Interviewer: The target is the C-terminal part of a transcriptional regulatory protein from Bacillota.

Target sequence: MTFKEYDLLLFFVHNKEQALSRKIILDGVWGYDYYGDLRTVDTHVKRLRQKLSKMGEQIKTVRGLGYRFEVKK

Starting antibody Fv, numbered sequentially along each chain: VH: QVQLVQSGAEVKKPGSSVKVSCKASGYNVNKYAINWVRQAPGQGLEWMGRIFFANGDADYNGKFKGRVTITADKSTSTAYMELSSLRSEDTAVYYCARSSEYSKGFGYWGQGTLVTVSS VL: DIVMTQTPLSLPVTPGEPASISCRSSKSLPPYFLYTRLYWYLQKPGQSPQLLIYQISNRVSGVPDRFSGSGSGTDFTLKISRVEAEDVGVYYCAQRENYLVTFGGGTKVEIK

The predicted pose of the binder on its target:
């Protein structure tokens, strides 16, 4: 797992159950000075999901907005 | 490696303008803004503004808006800060800086450019 | 704008002894969803500033563990557990809760 993927995971866990827009995630993980395509978030979420196996299913897509990390049990 | 190399020291008269350059290398300049920070002799650091190479958008500290113009040239990977209507209190070292990845603050700094405004 | 106030302005220290620098913001600095964007910089004599601490307490790679940051809300502290000669310079806190950056006035650490 890369440092960026780890930071992204921490960002989701700390904001569990909260729907986060791609813009919020980009600013929070990449910073205000980063000029990036919001699809950068999607690419990193895909990689993170793949590396987390079953836990990756807890990162839910929120259609038209971004992502939400859902805690079970 | 990320490098920020600035233009050389300048001596200016009051009322004139100065344009300081900052050439960036070692990364995709379209991905990160360049910030400008100044430091008067014996004084603290003061953020002046920033620019994105990708679209030319600049944001300014309101204290300097109206006298400072920040621009960028993608083709030369060079950012510029121009300060007009110079006064003696504008004597300072002017730095360009870039954020580190992952919201870690300004990890990369130019060497600084001394601008002396003498009456 | 958020004003950052540092104390003391000057901090003479004996080598091997601790140093503590205070930084106070005029407005609470809550986490931006995870991290408070509060930083510490060191400017050694004749050099450009260098980043030491990001997000209150995280050391940049290569920064010795004698440096530690702490705090929340409006009150933040940088501590040096045992000051060394190479630690001499001016320390600045800075905040960036949006695109605008404001720095503290600086604390000059010097060997007495």

Designer: Every structure here, and every gain, loss or tie, is computed rather than measured.

Interviewer: The first trial combines VH p.Ala33Tyr and VH p.Tyr102Phe. What do the original residues touch?

Designer: VH Ala33, in CDR-H1, rests against target Asp33 and shares a backbone hydrogen bond with it, while VH Tyr102, in CDR-H3, lies against target Lys4. The modelled interface deteriorates sharply, and no reliable pose emerges. A tyrosine ring may not fit where alanine sits, though the lost hydroxyl at VH 102 could also matter.

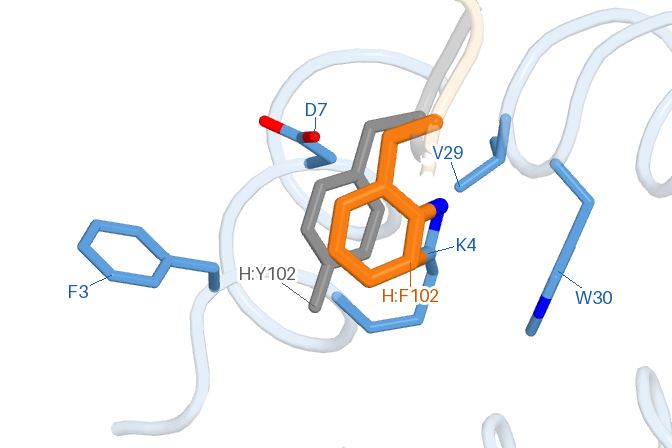
VH p.Tyr102Phe near target Phe3, Lys4 and Asp7, with the old side chain gray, the new one orange and target residues blue. Throughout, dashed lines are the polar contacts of just the one model drawn; the text goes by what most predictions agree on, which may be fewer bonds.

Interviewer: What about VH p.Ala33Thr with VL p.Tyr32Arg?

Designer: That changes the same alanine and a CDR-L1 tyrosine with no consistent target contact. The modelled interface deteriorates. VH Thr33 keeps the backbone bond and adds a hydrogen bond to target Asp33, but VH Ser99 loses its own, so threonine may simply displace an existing partner. VL Arg32 only grazes target Tyr32, and VL Leu34 leaves target Leu10.

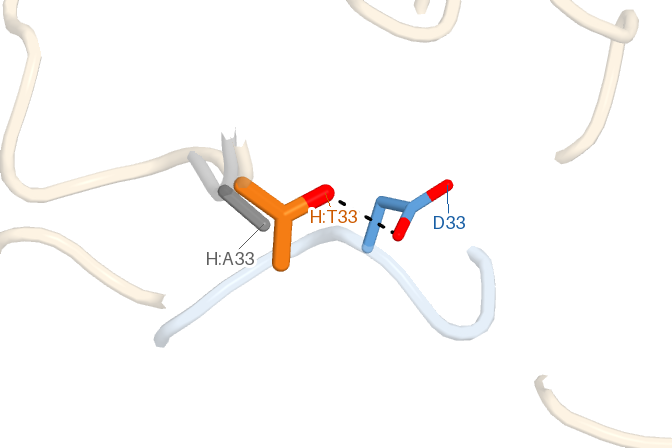
VH p.Ala33Thr beside target Asp33.

Interviewer: And VH p.Ala33Val with VH p.Asn35Met?

Designer: Both original residues hold target Asp33, the asparagine through a hydrogen bond. Here the modelled interface deteriorates severely, leaving no trustworthy pose. Methionine cannot replace that bond, and two larger nonpolar side chains probably suit a carboxylate poorly.

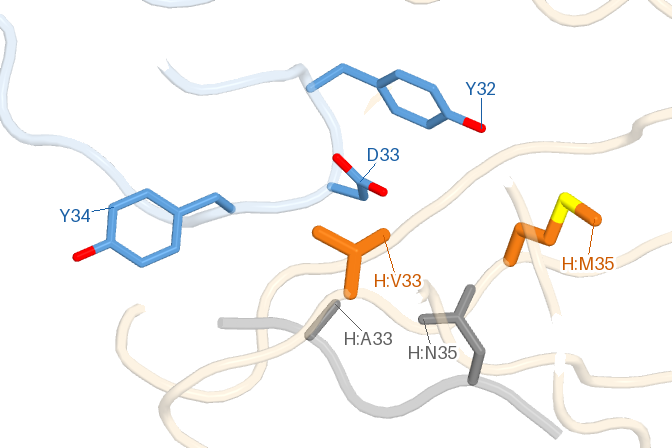
VH p.Ala33Val and VH p.Asn35Met by target Tyr32, Asp33 and Tyr34.

Interviewer: How do VH p.Lys31Phe and VH p.Phe52Val fare?

Designer: VH Lys31 lies against target Tyr34 and bonds backbone to backbone with target Tyr35; VH Phe52, in CDR-H2, covers target Asp33 and Tyr35. The pair makes the modelled interface deteriorate. VH Phe31 keeps the lysine's contacts and reaches target Gly36, but VH Val52 retains only target Tyr35, which VH Ala54 and Asn55 no longer touch. Despite a few gains elsewhere, losing the ring may loosen the fit around this target loop.

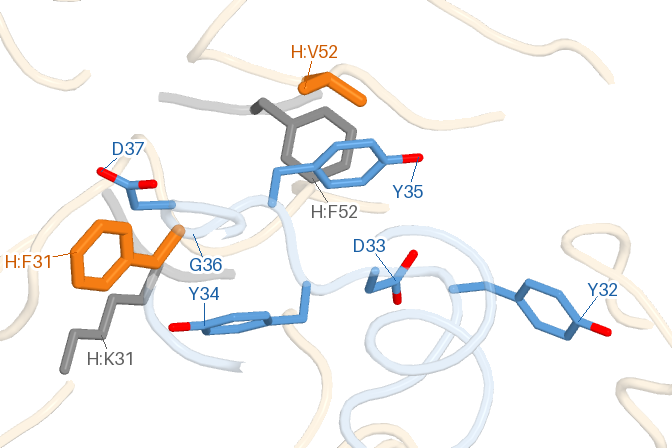
VH p.Lys31Phe and VH p.Phe52Val along the target stretch from Tyr32 to Asp37.

Interviewer: Next come VH p.Asn55Trp and VL p.Phe33Thr.

Designer: VH Asn55 touches target Tyr35. VL Phe33 nestles among target Phe11, Asn15, Leu20 and Ile24, with its backbone bonded to that asparagine. The modelled interface deteriorates. VH Trp55 still meets target Tyr35, and VH Phe52 gains target Tyr34, but VL Thr33 merely brushes target Phe11 and His14. Threonine is probably too small for this largely hydrophobic patch.

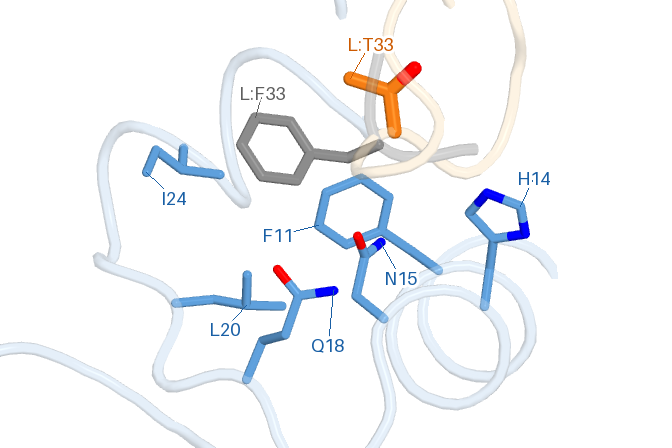
VL p.Phe33Thr facing target Phe11, Asn15, Leu20 and Ile24.

Interviewer: What happens with VH p.Tyr102Arg and VL p.Tyr35Asp?

Designer: Beforehand, VH Tyr102 rests on target Lys4, and VL Tyr35 scarcely reaches target Asp7. The modelled interface improves, making this the best design so far. VH Arg102 lies against target Phe3 and forms a salt bridge with Asp7 in the same helix. The VH Glu101 backbone now bonds to target Lys4, and VH Lys104 settles against target Trp30 and Gly31, although VL Leu34 loses target Leu10. VL Asp35 only skims target Phe11 and Gly28. The new charge pair is a plausible cause, but neither substitution is tested alone.

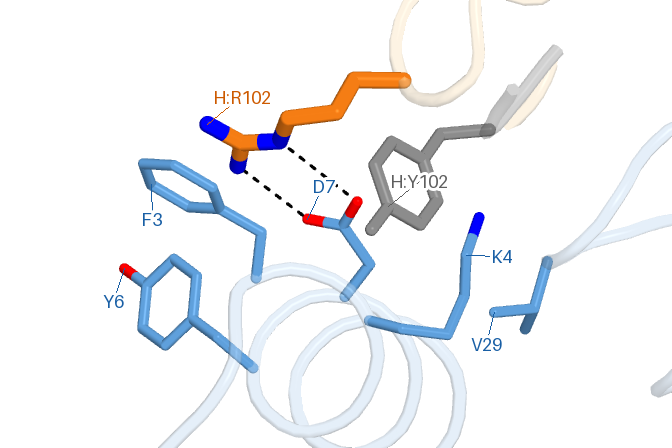
VH p.Tyr102Arg near target Phe3, Lys4 and Asp7.

Interviewer: With those two carried forward, what do VH p.Phe106Met and VL p.Arg96Met do?

Designer: VH Phe106 hardly touches target Asp33, whereas VL Arg96, in CDR-L3, forms a salt bridge with it. The modelled interface deteriorates drastically, with no dependable pose. Methionine offers length without charge, so the aspartate probably loses an important partner. Replacing the phenylalanine may also disturb the antibody's own packing.

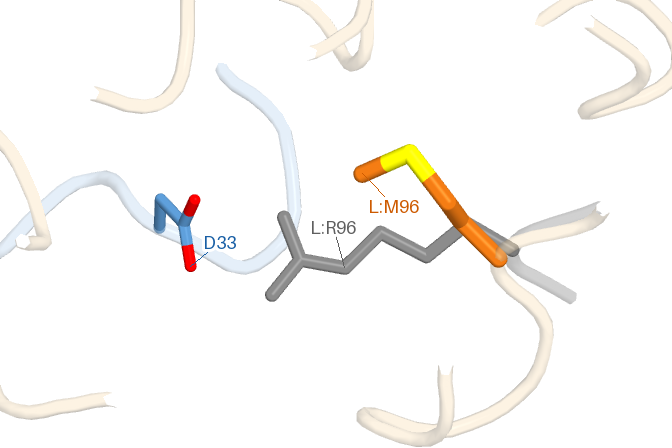
VL p.Arg96Met by target Asp33, with the variant laid onto the earlier design's pose.

Interviewer: And VL p.Phe33Tyr with VL p.Asn98Glu?

Designer: In the best design so far, VL Phe33 no longer holds a steady contact, and VL Asn98 just grazes target Tyr32. With this pair the modelled interface improves, and both substitutions are kept. VL Tyr33 fits against target Phe11, Asn15, Gln18, Leu20 and Ile24, its backbone bonded to the asparagine, while VL Glu98 leans on target Tyr32. A ring with a polar tip may suit a hydrophobic patch edged by glutamine, but the glutamate could equally contribute.

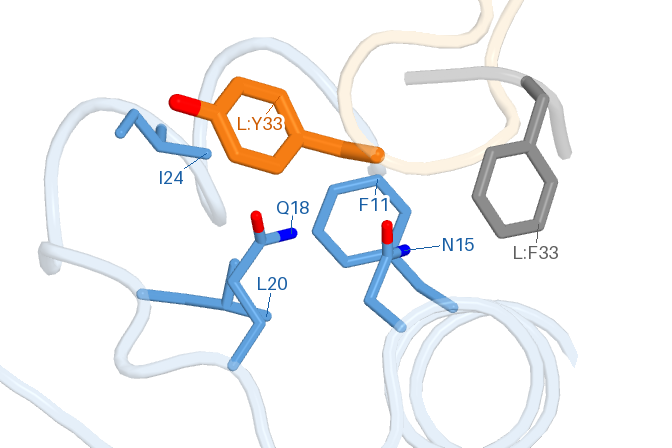
VL p.Phe33Tyr among target Phe11, Asn15, Gln18, Leu20 and Ile24, with the old binder laid onto the new pose.

Interviewer: From that design, what follows from VL p.Tyr33Gly and VL p.Arg96His?

Designer: The tyrosine fills the patch just described, and the arginine touches target Tyr32 besides pairing with target Asp33. There is a steep deterioration in the modelled interface. VL Gly33 has only faint contact with target Phe11, His14 and Asn15, and VL His96 with target Tyr32. Histidine is shorter and mostly uncharged, which likely explains the missing salt bridge, and glycine has no side chain to fill the patch.

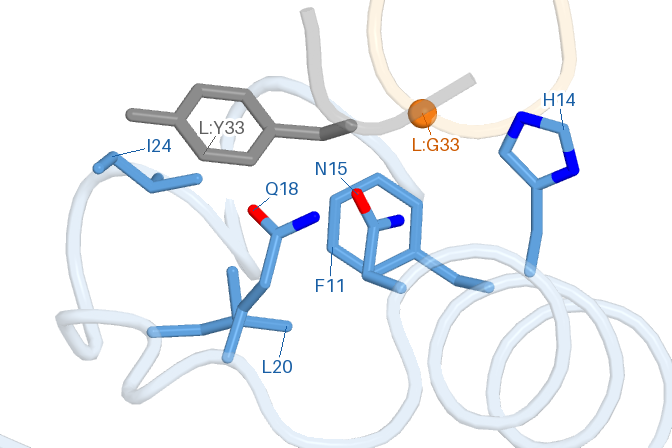
VL p.Tyr33Gly opposite target Phe11, His14, Asn15, Leu20 and Ile24.

Interviewer: How about VH p.Ala54Trp and VL p.Leu34His?

Designer: VH Ala54 touches target Tyr35, and VL Leu34 touches target His14. The modelled interface is essentially unchanged, so the best design so far stands. VH Trp54 keeps the same partner. VL His34 stays against target His14 and hydrogen-bonds to its backbone and to target Asn15. Those bonds may only repay the cost of displacing water.

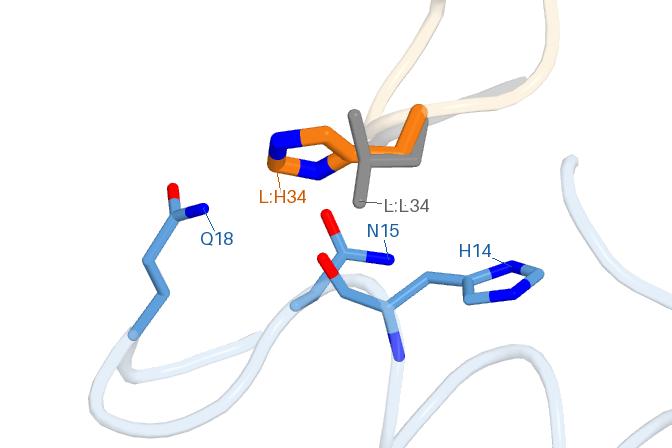
VL p.Leu34His beside target His14, Asn15 and Gln18.

Interviewer: What of VL p.Tyr33Phe with VL p.Leu34Ile?

Designer: These neighbours start out on the target's Phe11 patch and His14, respectively. The modelled interface holds about level, and neither substitution is kept. Yet VL Phe33 only brushes target Phe11 and Asn15, and VL Ile34 hardly reaches that asparagine. The thinner contacts do not explain the tie, which cautions against crediting the earlier gain to the tyrosine hydroxyl.

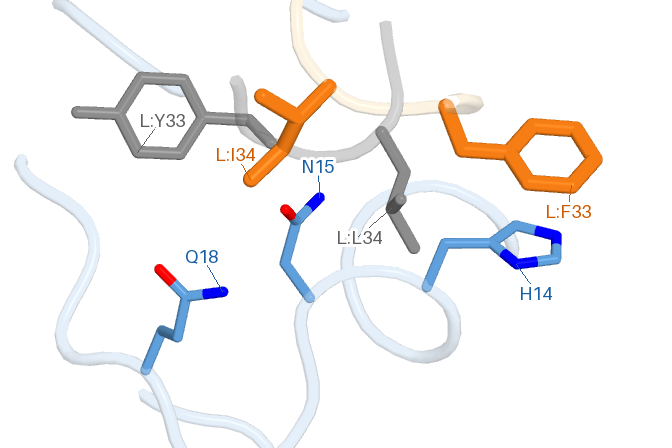
VL p.Tyr33Phe and VL p.Leu34Ile near target His14, Asn15 and Gln18, with the old binder laid onto the new pose.

Interviewer: Then there is VL p.Tyr33His with VL p.Arg96Ser.

Designer: Again the original residues supply the ring against target Phe11 and the salt bridge to target Asp33. The modelled interface deteriorates badly, and no convincing pose is found. Serine cannot supply the charge, and histidine is a smaller, more polar ring. All three replacements of VL Arg96 accompany large losses, which implicates it, though each has a companion substitution.

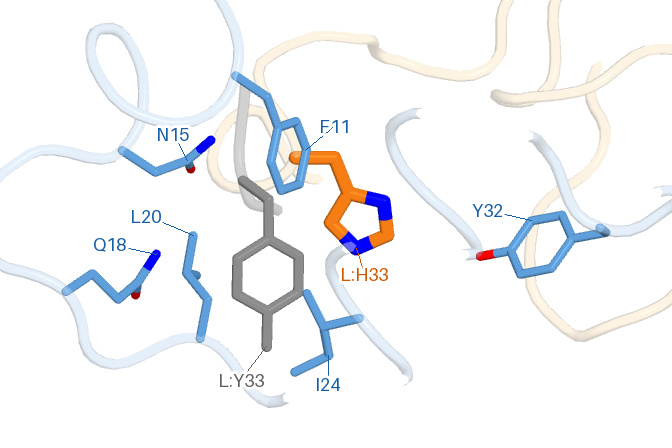
VL p.Tyr33His near target Phe11, Asn15, Leu20 and Ile24, with the variant laid onto the earlier design's pose.

Interviewer: What do VH p.Asn35His and VL p.Arg37Leu change?

Designer: VH Asn35 hydrogen-bonds to target Asp33. VL Arg37 bonds to the backbone of target Asp27 and lies against target Tyr32. Under these substitutions the modelled interface deteriorates. VH His35 preserves the bond and presses against the aspartate, while VL Leu37 keeps only the tyrosine contact. CDR-H3 also loses contacts with target Phe3, Lys4 and Trp30, though it gains Val29. The lost backbone bond or the bulkier histidine may shift the fit.

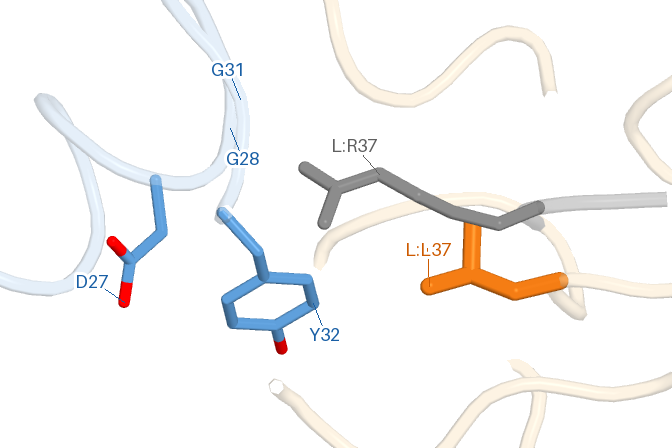
VL p.Arg37Leu near target Asp27, Gly28, Gly31 and Tyr32.

Interviewer: Suppose VH p.Arg102Tyr is paired with VL p.Tyr33Gly?

Designer: The arginine engages target Phe3 and Asp7, and the tyrosine the patch around target Phe11. The result is a deterioration of the modelled interface. VH Tyr102 touches both of the arginine's partners but makes no salt bridge, and VL Gly33 has no lasting contact. Either loss could be responsible. The drop is smaller than when this glycine accompanies VL p.Arg96His, again suggesting that VL Arg96 matters greatly.

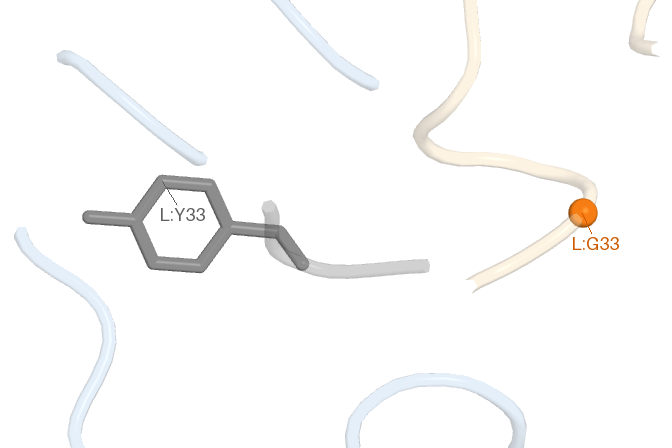
VL p.Tyr33Gly, with the old binder laid onto the new pose and no target residue close enough to draw.

Interviewer: And VH p.Glu101Gln with VH p.Arg102Ile?

Designer: VH Glu101 bonds through its backbone to target Lys4, next to the arginine's contacts with target Phe3 and Asp7. The modelled interface deteriorates. VH Gln101 only skims the lysine, VH Ile102 makes no stable contact, and VL Tyr33 loses its backbone bond to target Asn15. Removing both charges probably weakens the match with a helix bearing lysine and aspartate.

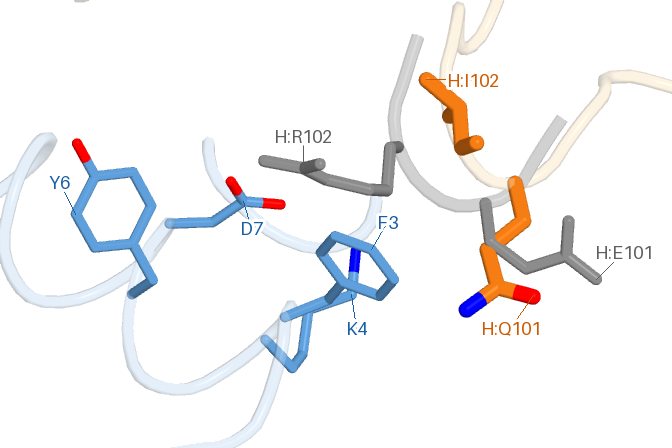
VH p.Glu101Gln and VH p.Arg102Ile near target Phe3, Lys4, Tyr6 and Asp7.

Interviewer: Which design comes out best overall?

Designer: The one from the eighth trial, carrying VH p.Tyr102Arg, VL p.Tyr35Asp, VL p.Phe33Tyr and VL p.Asn98Glu. Its modelled interface improves greatly on the start, although it is predicted with only moderate confidence.

Its sequence: VH: QVQLVQSGAEVKKPGSSVKVSCKASGYNVNKYAINWVRQAPGQGLEWMGRIFFANGDADYNGKFKGRVTITADKSTSTAYMELSSLRSEDTAVYYCARSSERSKGFGYWGQGTLVTVSS VL: DIVMTQTPLSLPVTPGEPASISCRSSKSLPPYYLDTRLYWYLQKPGQSPQLLIYQISNRVSGVPDRFSGSGSGTDFTLKISRVEAEDVGVYYCAQREEYLVTFGGGTKVEIK

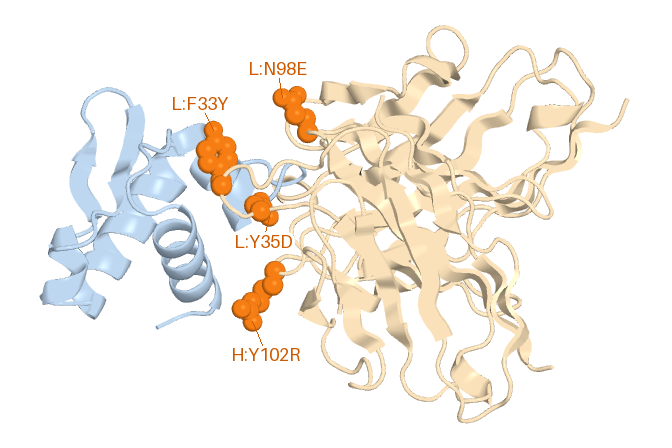
The whole final complex, with the target pale blue, the binder pale orange and side chains that differ from the start as orange spheres.

Interviewer: So what does this target want from a binder?

Designer: The predictions favor, above all, a snug polar site for target Asp33: positive charges from VL Arg96 and VH Arg50, hydrogen bonds from VH Asn35 and Ser99, and a small alanine at VH 33. Along the same target loop, they favor VH Phe52 against Tyr35, and VL Arg37 and Glu98 against Tyr32.

On the target's helices, they favor arginine at VH 102 to pair with Asp7, and tyrosine or phenylalanine at VL 33 facing the Phe11 patch. VH 54 and VL 34 appear more tolerant.

Since every substitution comes in a pair, these preferences are inferences. They argue against crowding target Asp33, removing the arginines that pair with the target's aspartates, or shrinking the rings at VH 52 and VL 33.